Client: The target is bacterial large ribosomal subunit protein uL18: MGKINPKESAREKRVKRIRKNISGTPERPRLRVFKSAKHIYCQIIDDVGGNTLAAMSTVDKGMIAADIKGKAEKARQVGLRIAELAKGKGIEKVVFDRGGYIYHGRVKALSDGAREGGLDF

The starting nanobody, numbered sequentially along its chain, is: QVQLVESGGGLVQPGGRLRLSCAASGFTSSIVLMQWYRQSPGTERELVAAIFLKINVTDYGDSVKGRFTISRDNAKTTVYLEMNSLKPEDTATYYCSADATNGDYWGRGTQVTVSS

Here is the predicted structure of the unmutated complex.
């Protein structure tokens, strides 16, 4: 018997639902979150042009050099830093794309940091 | 609009190696993130590797770090997974995924079997 076709994961279903209703524009680009066990990443994406306008993550050299303790605090700092990068590019408003993750923990911390840094969403 | 085709799976002995390919076609200039996931029967998909194409950053799942390497072909939006020191625990269906401007896309998967 060959491999049984796997059931679509809960996260995959959430990603499909989110992307039906979310798209970034140059005036209000998409802030997309991705995370792994150890790291969290985000990008600000212009979906019209197909470009990444800014990006930040816990693997960025500046983040590593800062030697921040705690996954939630690292995530908050990623949010603060992506907001700083965005403001330097004239971006004030985004649409938040939680990437199919539940809005708590590191995802919420990143969102909180981005809002503290001045991004409106 | 974006299609992903995985290849390179197969049967290999423990300690062996394989190279998986994920060829993207269609509206590929809009792809900002490509990932490899794997799934064994009865489990949820787990992240194996990720590459953020615009910032040249990679990440790996703990169980494969040091053994697997994700890379890309800049010209063709093809992403590879170099798999070394394969273990029976690596047996799974491996899926390619892409985040693009008009949605997230998944390939159909390629089977990797590491027989003990």
């Amino acid at each position: 018997m060959g491999k049984i076709n796997p059931k679509e994961s809960a996260r995959e279903k959430r990603v499909k639902r989110i992307r039906k209703n979310i798209s970034g524009t140059p005036e209000r680009p998409r802030l997309r979150v991705f995370k792994s066990a150890k790291h969290i990443y985000c990008q600000i994406i212009d979906d019209v042009g197909g470009n990444t306008l800014a990006a930040m993550s816990t693997v960025d050299k500046g983040m590593i050099a800062a030697d921040i303790k705690g996954k939630a605090e690292k995530a908050r700092q990623v949010g603060l830093r992506i907001a700083e990068l965005a403001k330097g590019k004239g971006i004030e408003k985004v649409v938040f794309d939680r990437g199919g993750y539940i809005y708590h923990g590191r995802v919420k911390a990143l969102s909180d940091g981005a809002r503290e840094g001045g991004l409106d969403f | 609009q974006v299609q992903l085709v995985e290849s390179g799976g197969g049967l290999v002995q423990p300690g062996g190696r394989l190279r998986l390919s994920c060829a993207a076609s269609g509206f590929t200039s809009s792809i900002v993130l490509m990932q490899w996931y794997r799934q064994s029967p009865g489990t949820e998909r787990e992240l194996v590797a990720a590459i953020f194409l615009k910032i040249n950053v990679t990440d790996y799942g703990d169980s494969v770090k040091g053994r697997f390497t994700i890379s890309r072909d800049n010209a063709k939006t093809t992403v590879y997974l170099e798999m070394n020191s394969l273990k029976p625990e690596d047996t799974a269906t491996y899926y390619c995924s892409a985040d693009a401007t008009n949605g997230d896309y998944w390939g159909r998967g390629t089977q990797v079997t590491v027989s003990s």

Consultant: All structures and outcomes here are inferred from computed predictions rather than measured.

Client: The first candidate puts phenylalanine in place of the binder's Ala50, a CDR2 residue resting on target Phe34. Does it bind less well than its parent, the starting design?

Consultant: Yes, less well in the prediction. No reliable pose emerges, but the ring may be too bulky here.

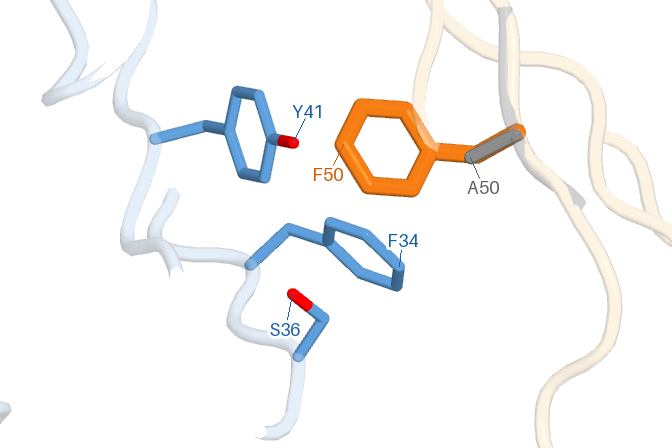
Phenylalanine (orange) in place of Ala50 (gray), overlaid on the parent's pose, with target Phe34, Ser36 and Tyr41 in blue. Each close-up shows one of several predicted models, with close polar atoms joined by dashes; only those that persist from model to model count as bonds in the text.

Client: CDR3's Gly103 only grazes target Arg19. Should glutamate in its place bind worse?

Consultant: No, it is predicted to bind about the same, so the parent stays. With the pose uncertain, no salt bridge can be assumed.

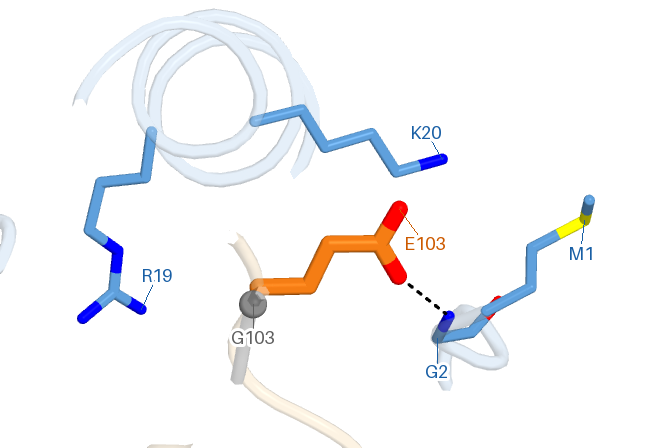
Glutamate in place of Gly103, with target Arg19 and Lys20.

Client: CDR1's Leu33 lies against target Phe34. Does tyrosine in its place lose or gain affinity?

Consultant: It loses predicted affinity. Its placement is unresolved; perhaps a rigid, larger ring fits less well than leucine.

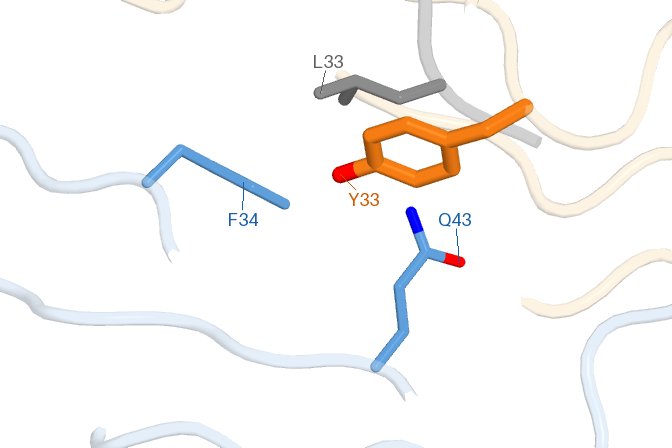
Tyrosine in place of Leu33, with target Phe34 and Gln43.

Client: CDR2's Phe52 meets target Phe34 and Tyr41. Does glutamine in its place strengthen or weaken the complex?

Consultant: It weakens the modelled complex. There is no dependable pose, but a polar amide probably suits those aromatic neighbours poorly.

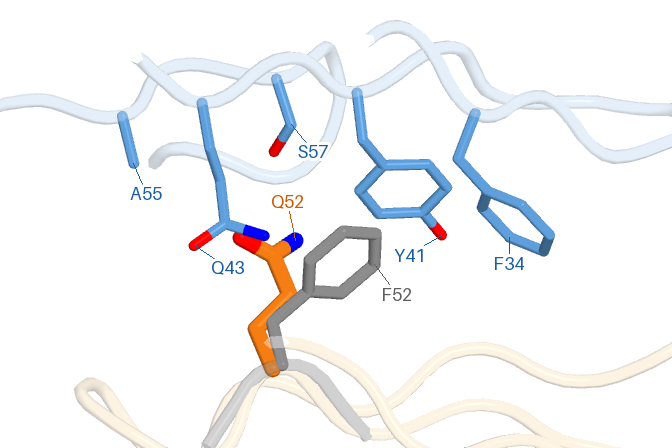
Glutamine in place of Phe52, overlaid on the parent's pose, with target Phe34, Tyr41 and Gln43.

Client: CDR2's Asp59 hydrogen-bonds to target Ser36 and Tyr41. Verdict on asparagine in its place?

Consultant: Detrimental, by prediction. The new contacts are uncertain, though those hydroxyls may prefer a charged acceptor to a neutral amide.

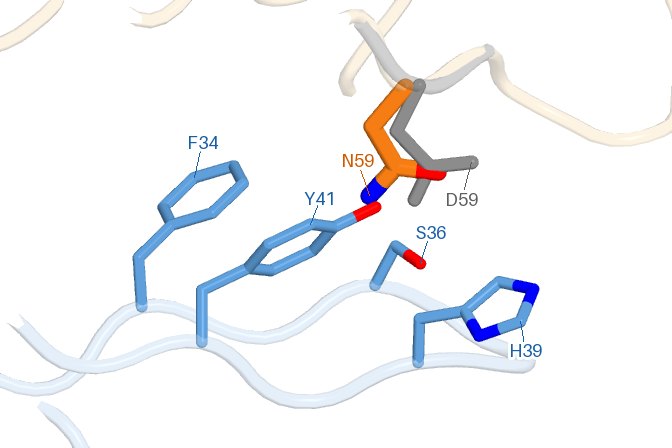
Asparagine in place of Asp59, overlaid on the parent's pose, with target Ser36 and Tyr41.

Client: Back beside target Phe34 and Tyr41, where does isoleucine in place of the binder's Phe52 stand?

Consultant: Behind the parent in predicted binding, with no trustworthy pose. Hydrophobicity alone seems insufficient, so the flat ring may matter.

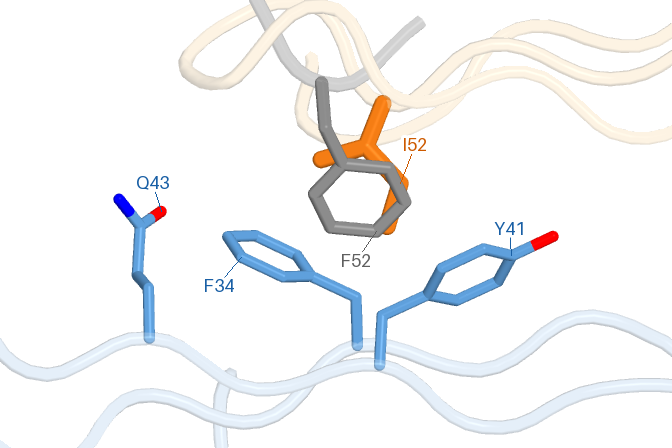
Isoleucine in place of Phe52, with target Phe34, Tyr41 and Gln43.

Client: Next is valine in place of that same Phe52, with tyrosine in place of CDR3's Thr101, which touches target Asp47 and Gly50 and hydrogen-bonds through its backbone to target Arg19. Does this bind less well?

Consultant: Yes, it is expected to. The pose is unsettled and neither replacement is isolated, although losing the ring fits the earlier results at position 52.

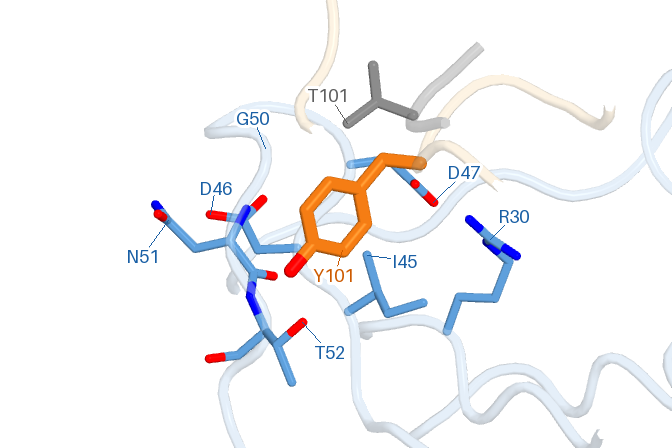
Tyrosine in place of Thr101, overlaid on the parent's pose, with target Arg30, Asp47 and Gly50.

Client: The backbone of CDR3's Ala100 also bonds to target Arg19. Should tryptophan in its place bind worse?

Consultant: No, it is predicted to bind better, and this candidate becomes the parent. The backbone bond persists, while binder Leu33 loses contact with target Phe34. These contacts don't explain the gain.

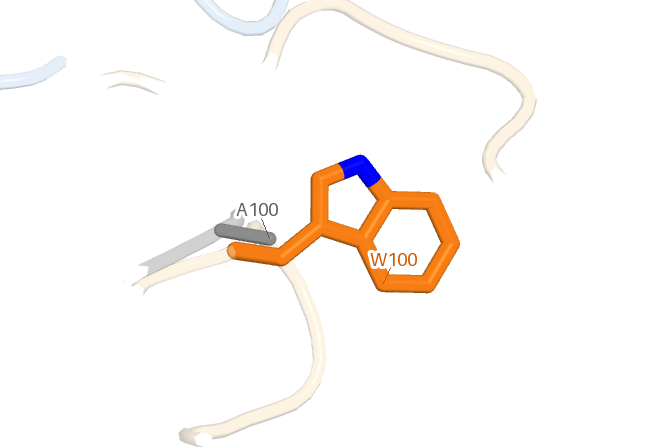
Tryptophan in place of Ala100, with no target residue near enough to draw.

Client: CDR1's Val32 sits against target Ile45. Does phenylalanine in its place lose or gain affinity?

Consultant: It gains predicted affinity and joins Trp100 in the new parent. The ring covers target Ile45, Gly50 and Asn51. Binder Ser30 now touches target Gly50 and bonds to its backbone, and Leu33 regains its contact. The larger side chain probably fills space that valine leaves empty.

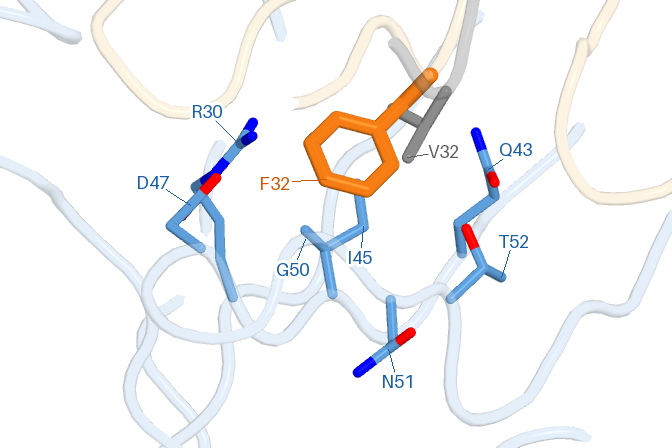
Phenylalanine in place of Val32, with target Ile45, Gly50 and Asn51.

Client: In CDR3, Thr101 still meets target Arg19 and Asp47, while Asp104 touches target Val15 and forms salt bridges with target Arg19 and Arg32. Do tyrosine in place of Thr101 and glutamine in place of Asp104 strengthen or weaken the complex?

Consultant: Together they weaken it, as modelled. The binder shifts, Tyr101 retains only target Asp47, and Gln104 makes just glancing contacts. Binder Asp99 also loses its bridge to target Arg30. Lost charge pairing is a plausible cause, though either replacement could contribute.

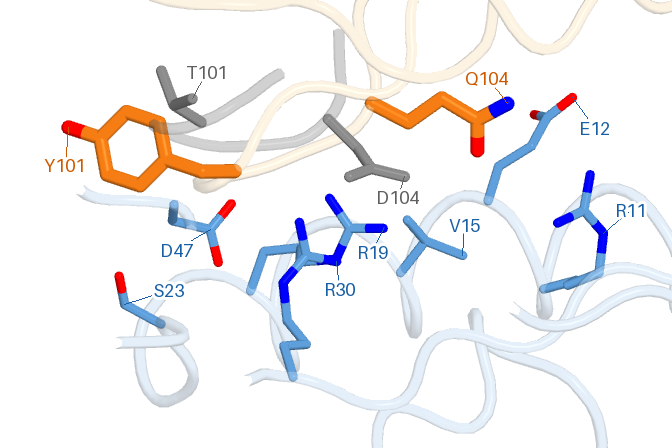
Tyrosine in place of Thr101 and glutamine in place of Asp104, with target Val15, Arg19 and Asp47.

Client: Verdict on glycine in place of the binder's Ala50, which rests on target Phe34?

Consultant: Strongly detrimental in the prediction. The pose moves, and Gly50 holds no lasting contact. Since phenylalanine also falls behind, alanine's methyl seems well sized; glycine may loosen the backbone too.

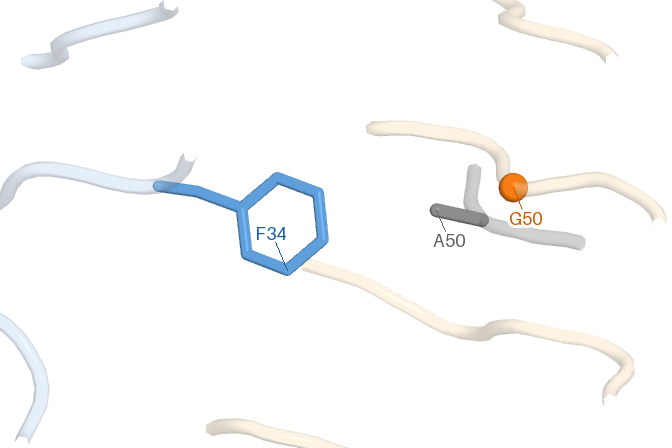
Glycine in place of Ala50, with target Phe34.

Client: Now isoleucine in place of CDR2's Thr58, which brushes target Tyr41, and glycine in place of Thr101, beside target Arg19 and Asp47. Where does this candidate stand?

Consultant: Far behind the parent in predicted binding. Ile58 has no stable contact, and Gly101 keeps the backbone bond but leaves target Asp47. Binder Asp99 and Asp104 lose some packing against the target's arginines, though binder Val57 gains target Tyr41. A floppier CDR3 might contribute, but the two effects can't be separated.

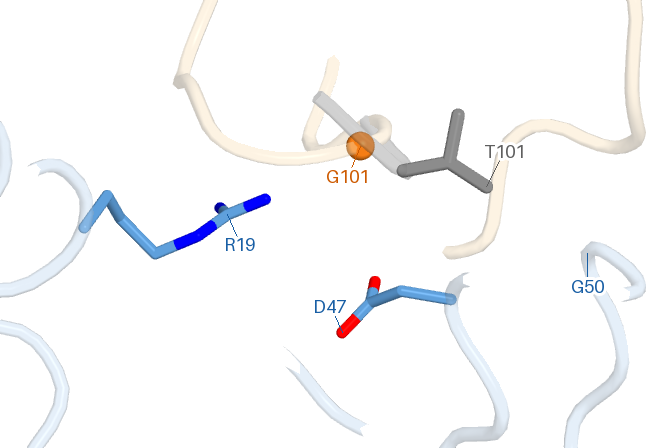
Glycine in place of Thr101, with target Arg19, Asp47 and Gly50.

Client: CDR2's Lys54 bonds to target Gly50's backbone and touches target Thr52. With threonine in its place, and serine in place of that same Thr101, does the candidate bind less well?

Consultant: Yes, less well by prediction. Yet Thr54 hydrogen-bonds to target Gln43 and Thr52, and Ser101 keeps the old contacts while adding a bond to target Asp47's backbone. Losing lysine's reach may matter, but the contacts offer no clear explanation.

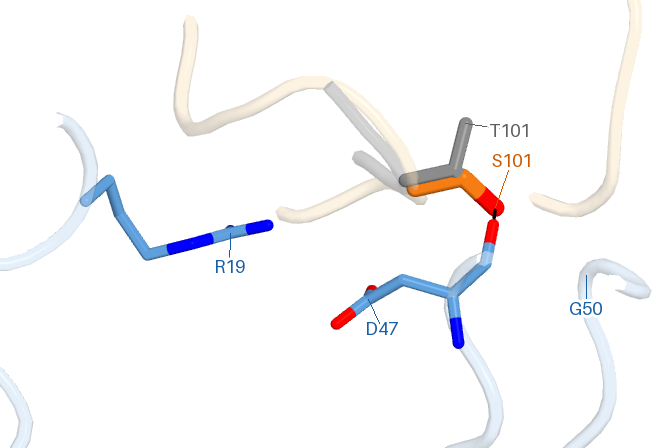
Serine in place of Thr101, with target Arg19, Asp47 and Gly50.

Client: Should glycine in place of the binder's Leu33, against target Phe34, bind worse?

Consultant: Yes, it is expected to bind worse. Gly33 makes no consistent contact, and binder Asp104 stops packing against target Arg19. Taken with the tyrosine result, this suggests a medium-sized hydrophobic side chain fits best.

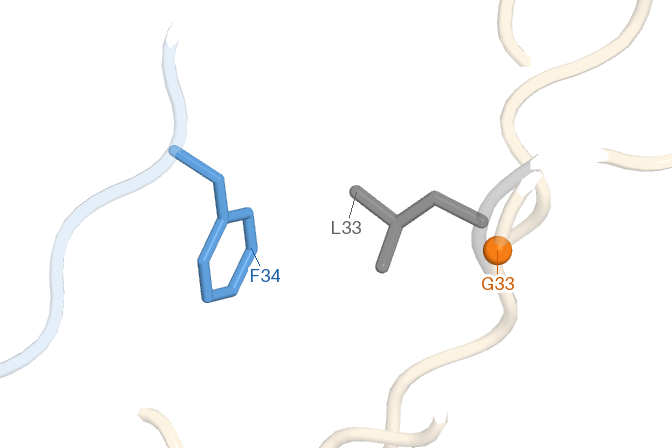
Glycine in place of Leu33, with target Phe34.

Client: The binder's Phe32 covers target Ile45, Gly50 and Asn51. Does alanine in its place lose or gain affinity?

Consultant: It loses a great deal of predicted affinity. Ala32 only skims the surface and the binder shifts, with Ser30 losing its packing against target Gly50 and Asp104 its bridge to target Arg19. The ring appears to anchor the wider interface.

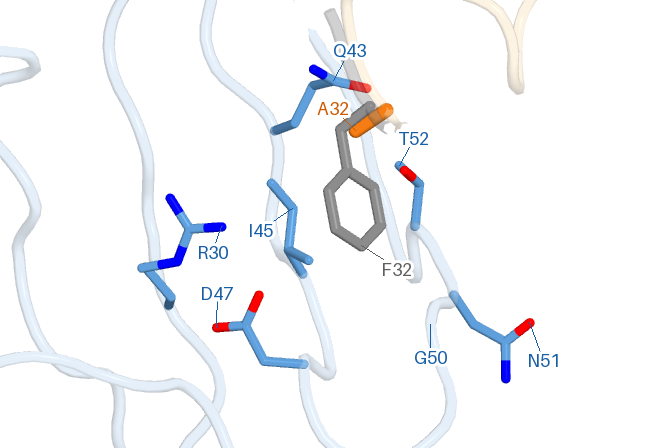
Alanine in place of Phe32, with target Ile45, Gly50 and Asn51.

Client: Does asparagine in place of the binder's Asp104, the partner of target Arg19 and Arg32, strengthen or weaken the complex?

Consultant: It weakens the predicted complex. Asn104 has no steady partner, the pose changes, and binder Asp99 again loses its bridge to target Arg30. Asparagine is nearly aspartate's size, which points to charge as the reason.

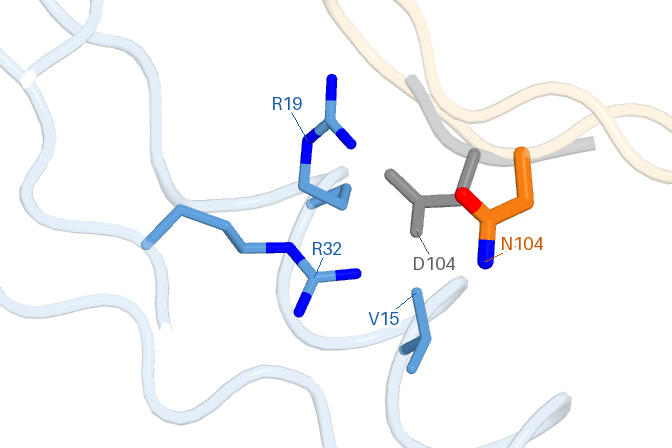
Asparagine in place of Asp104, with target Val15, Arg19 and Arg32.

Client: Verdict on proline in place of the binder's Thr101, which bonds to target Arg19 and touches target Asp47?

Consultant: Neutral, as computed, so the parent stays. In a shifted pose, Pro101 meets target Ile22, Ser23 and Arg30. Binder Ser30, Tyr37 and Arg45 lose polar contacts, and binder Asp99 nears the like-charged target Asp97. New packing may offset those costs.

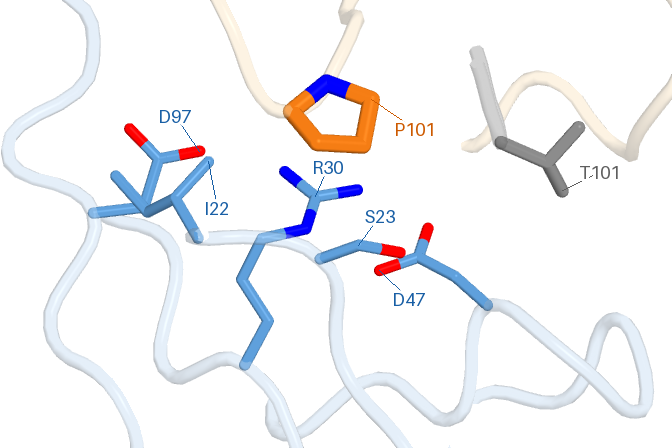
Proline in place of Thr101, with the parent overlaid on the new pose, beside target Ile22, Ser23 and Arg30.

Client: CDR2's Val57 scarcely reaches target Tyr41 and Val59, while CDR3's Asp99 bridges target Arg19, Arg30 and Arg32. Where does a candidate with tryptophan in place of Val57 and glutamate in place of Asp99 stand?

Consultant: Ahead of the parent in predicted binding, so both are kept. Trp57 spreads across target Tyr41, Ala55, Met56, Ser57 and Val59, while Glu99 pairs only with target Arg32. The broader packing may drive the gain, but neither replacement is tried alone.

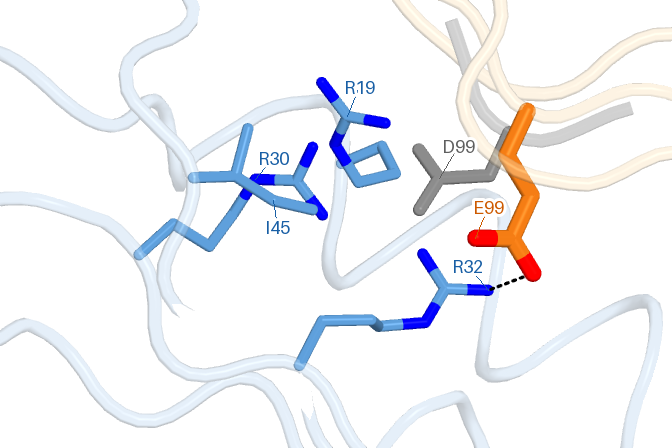
Glutamate in place of Asp99, with target Arg19, Arg30 and Arg32.

Client: Which design is best overall?

Consultant: The one carrying Phe32, Trp57, Glu99 and Trp100, which has a confidently modelled interface and is predicted to bind far better than the start: QVQLVESGGGLVQPGGRLRLSCAASGFTSSIFLMQWYRQSPGTERELVAAIFLKINWTDYGDSVKGRFTISRDNAKTTVYLEMNSLKPEDTATYYCSAEWTNGDYWGRGTQVTVSS

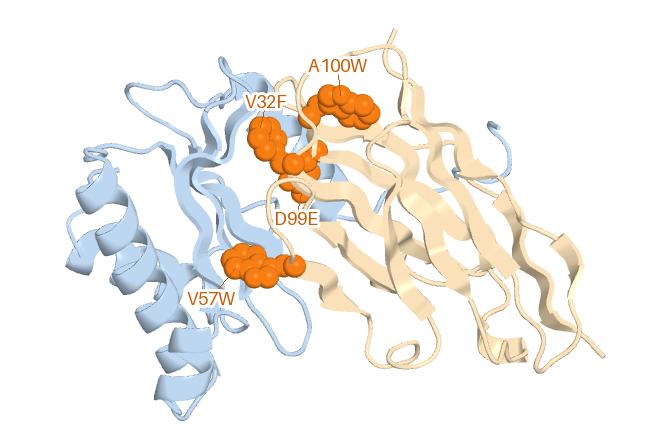
The final complex, with the target pale blue, the binder pale orange and the side chains that differ from the start as orange spheres.

Client: What does this target want from a binder?

Consultant: The predictions favor aromatic packing across the target's strands: binder Phe32 on target Ile45, binder Phe52 on target Phe34 and Tyr41, and possibly binder Trp57 alongside. Around target Phe34 they favor closely matched sizes, with alanine at binder position 50 and leucine at 33. They also favor carboxylates, with binder Asp59 facing target Ser36 and Tyr41, and binder Asp104 facing target Arg19 and Arg32. Position 99 stays acidic throughout, and Trp100 helps for reasons that remain unclear.

They argue against removing the rings at binder positions 32 and 52, putting glycine or a bulky ring at 33 or 50, and neutralizing 59 or 104.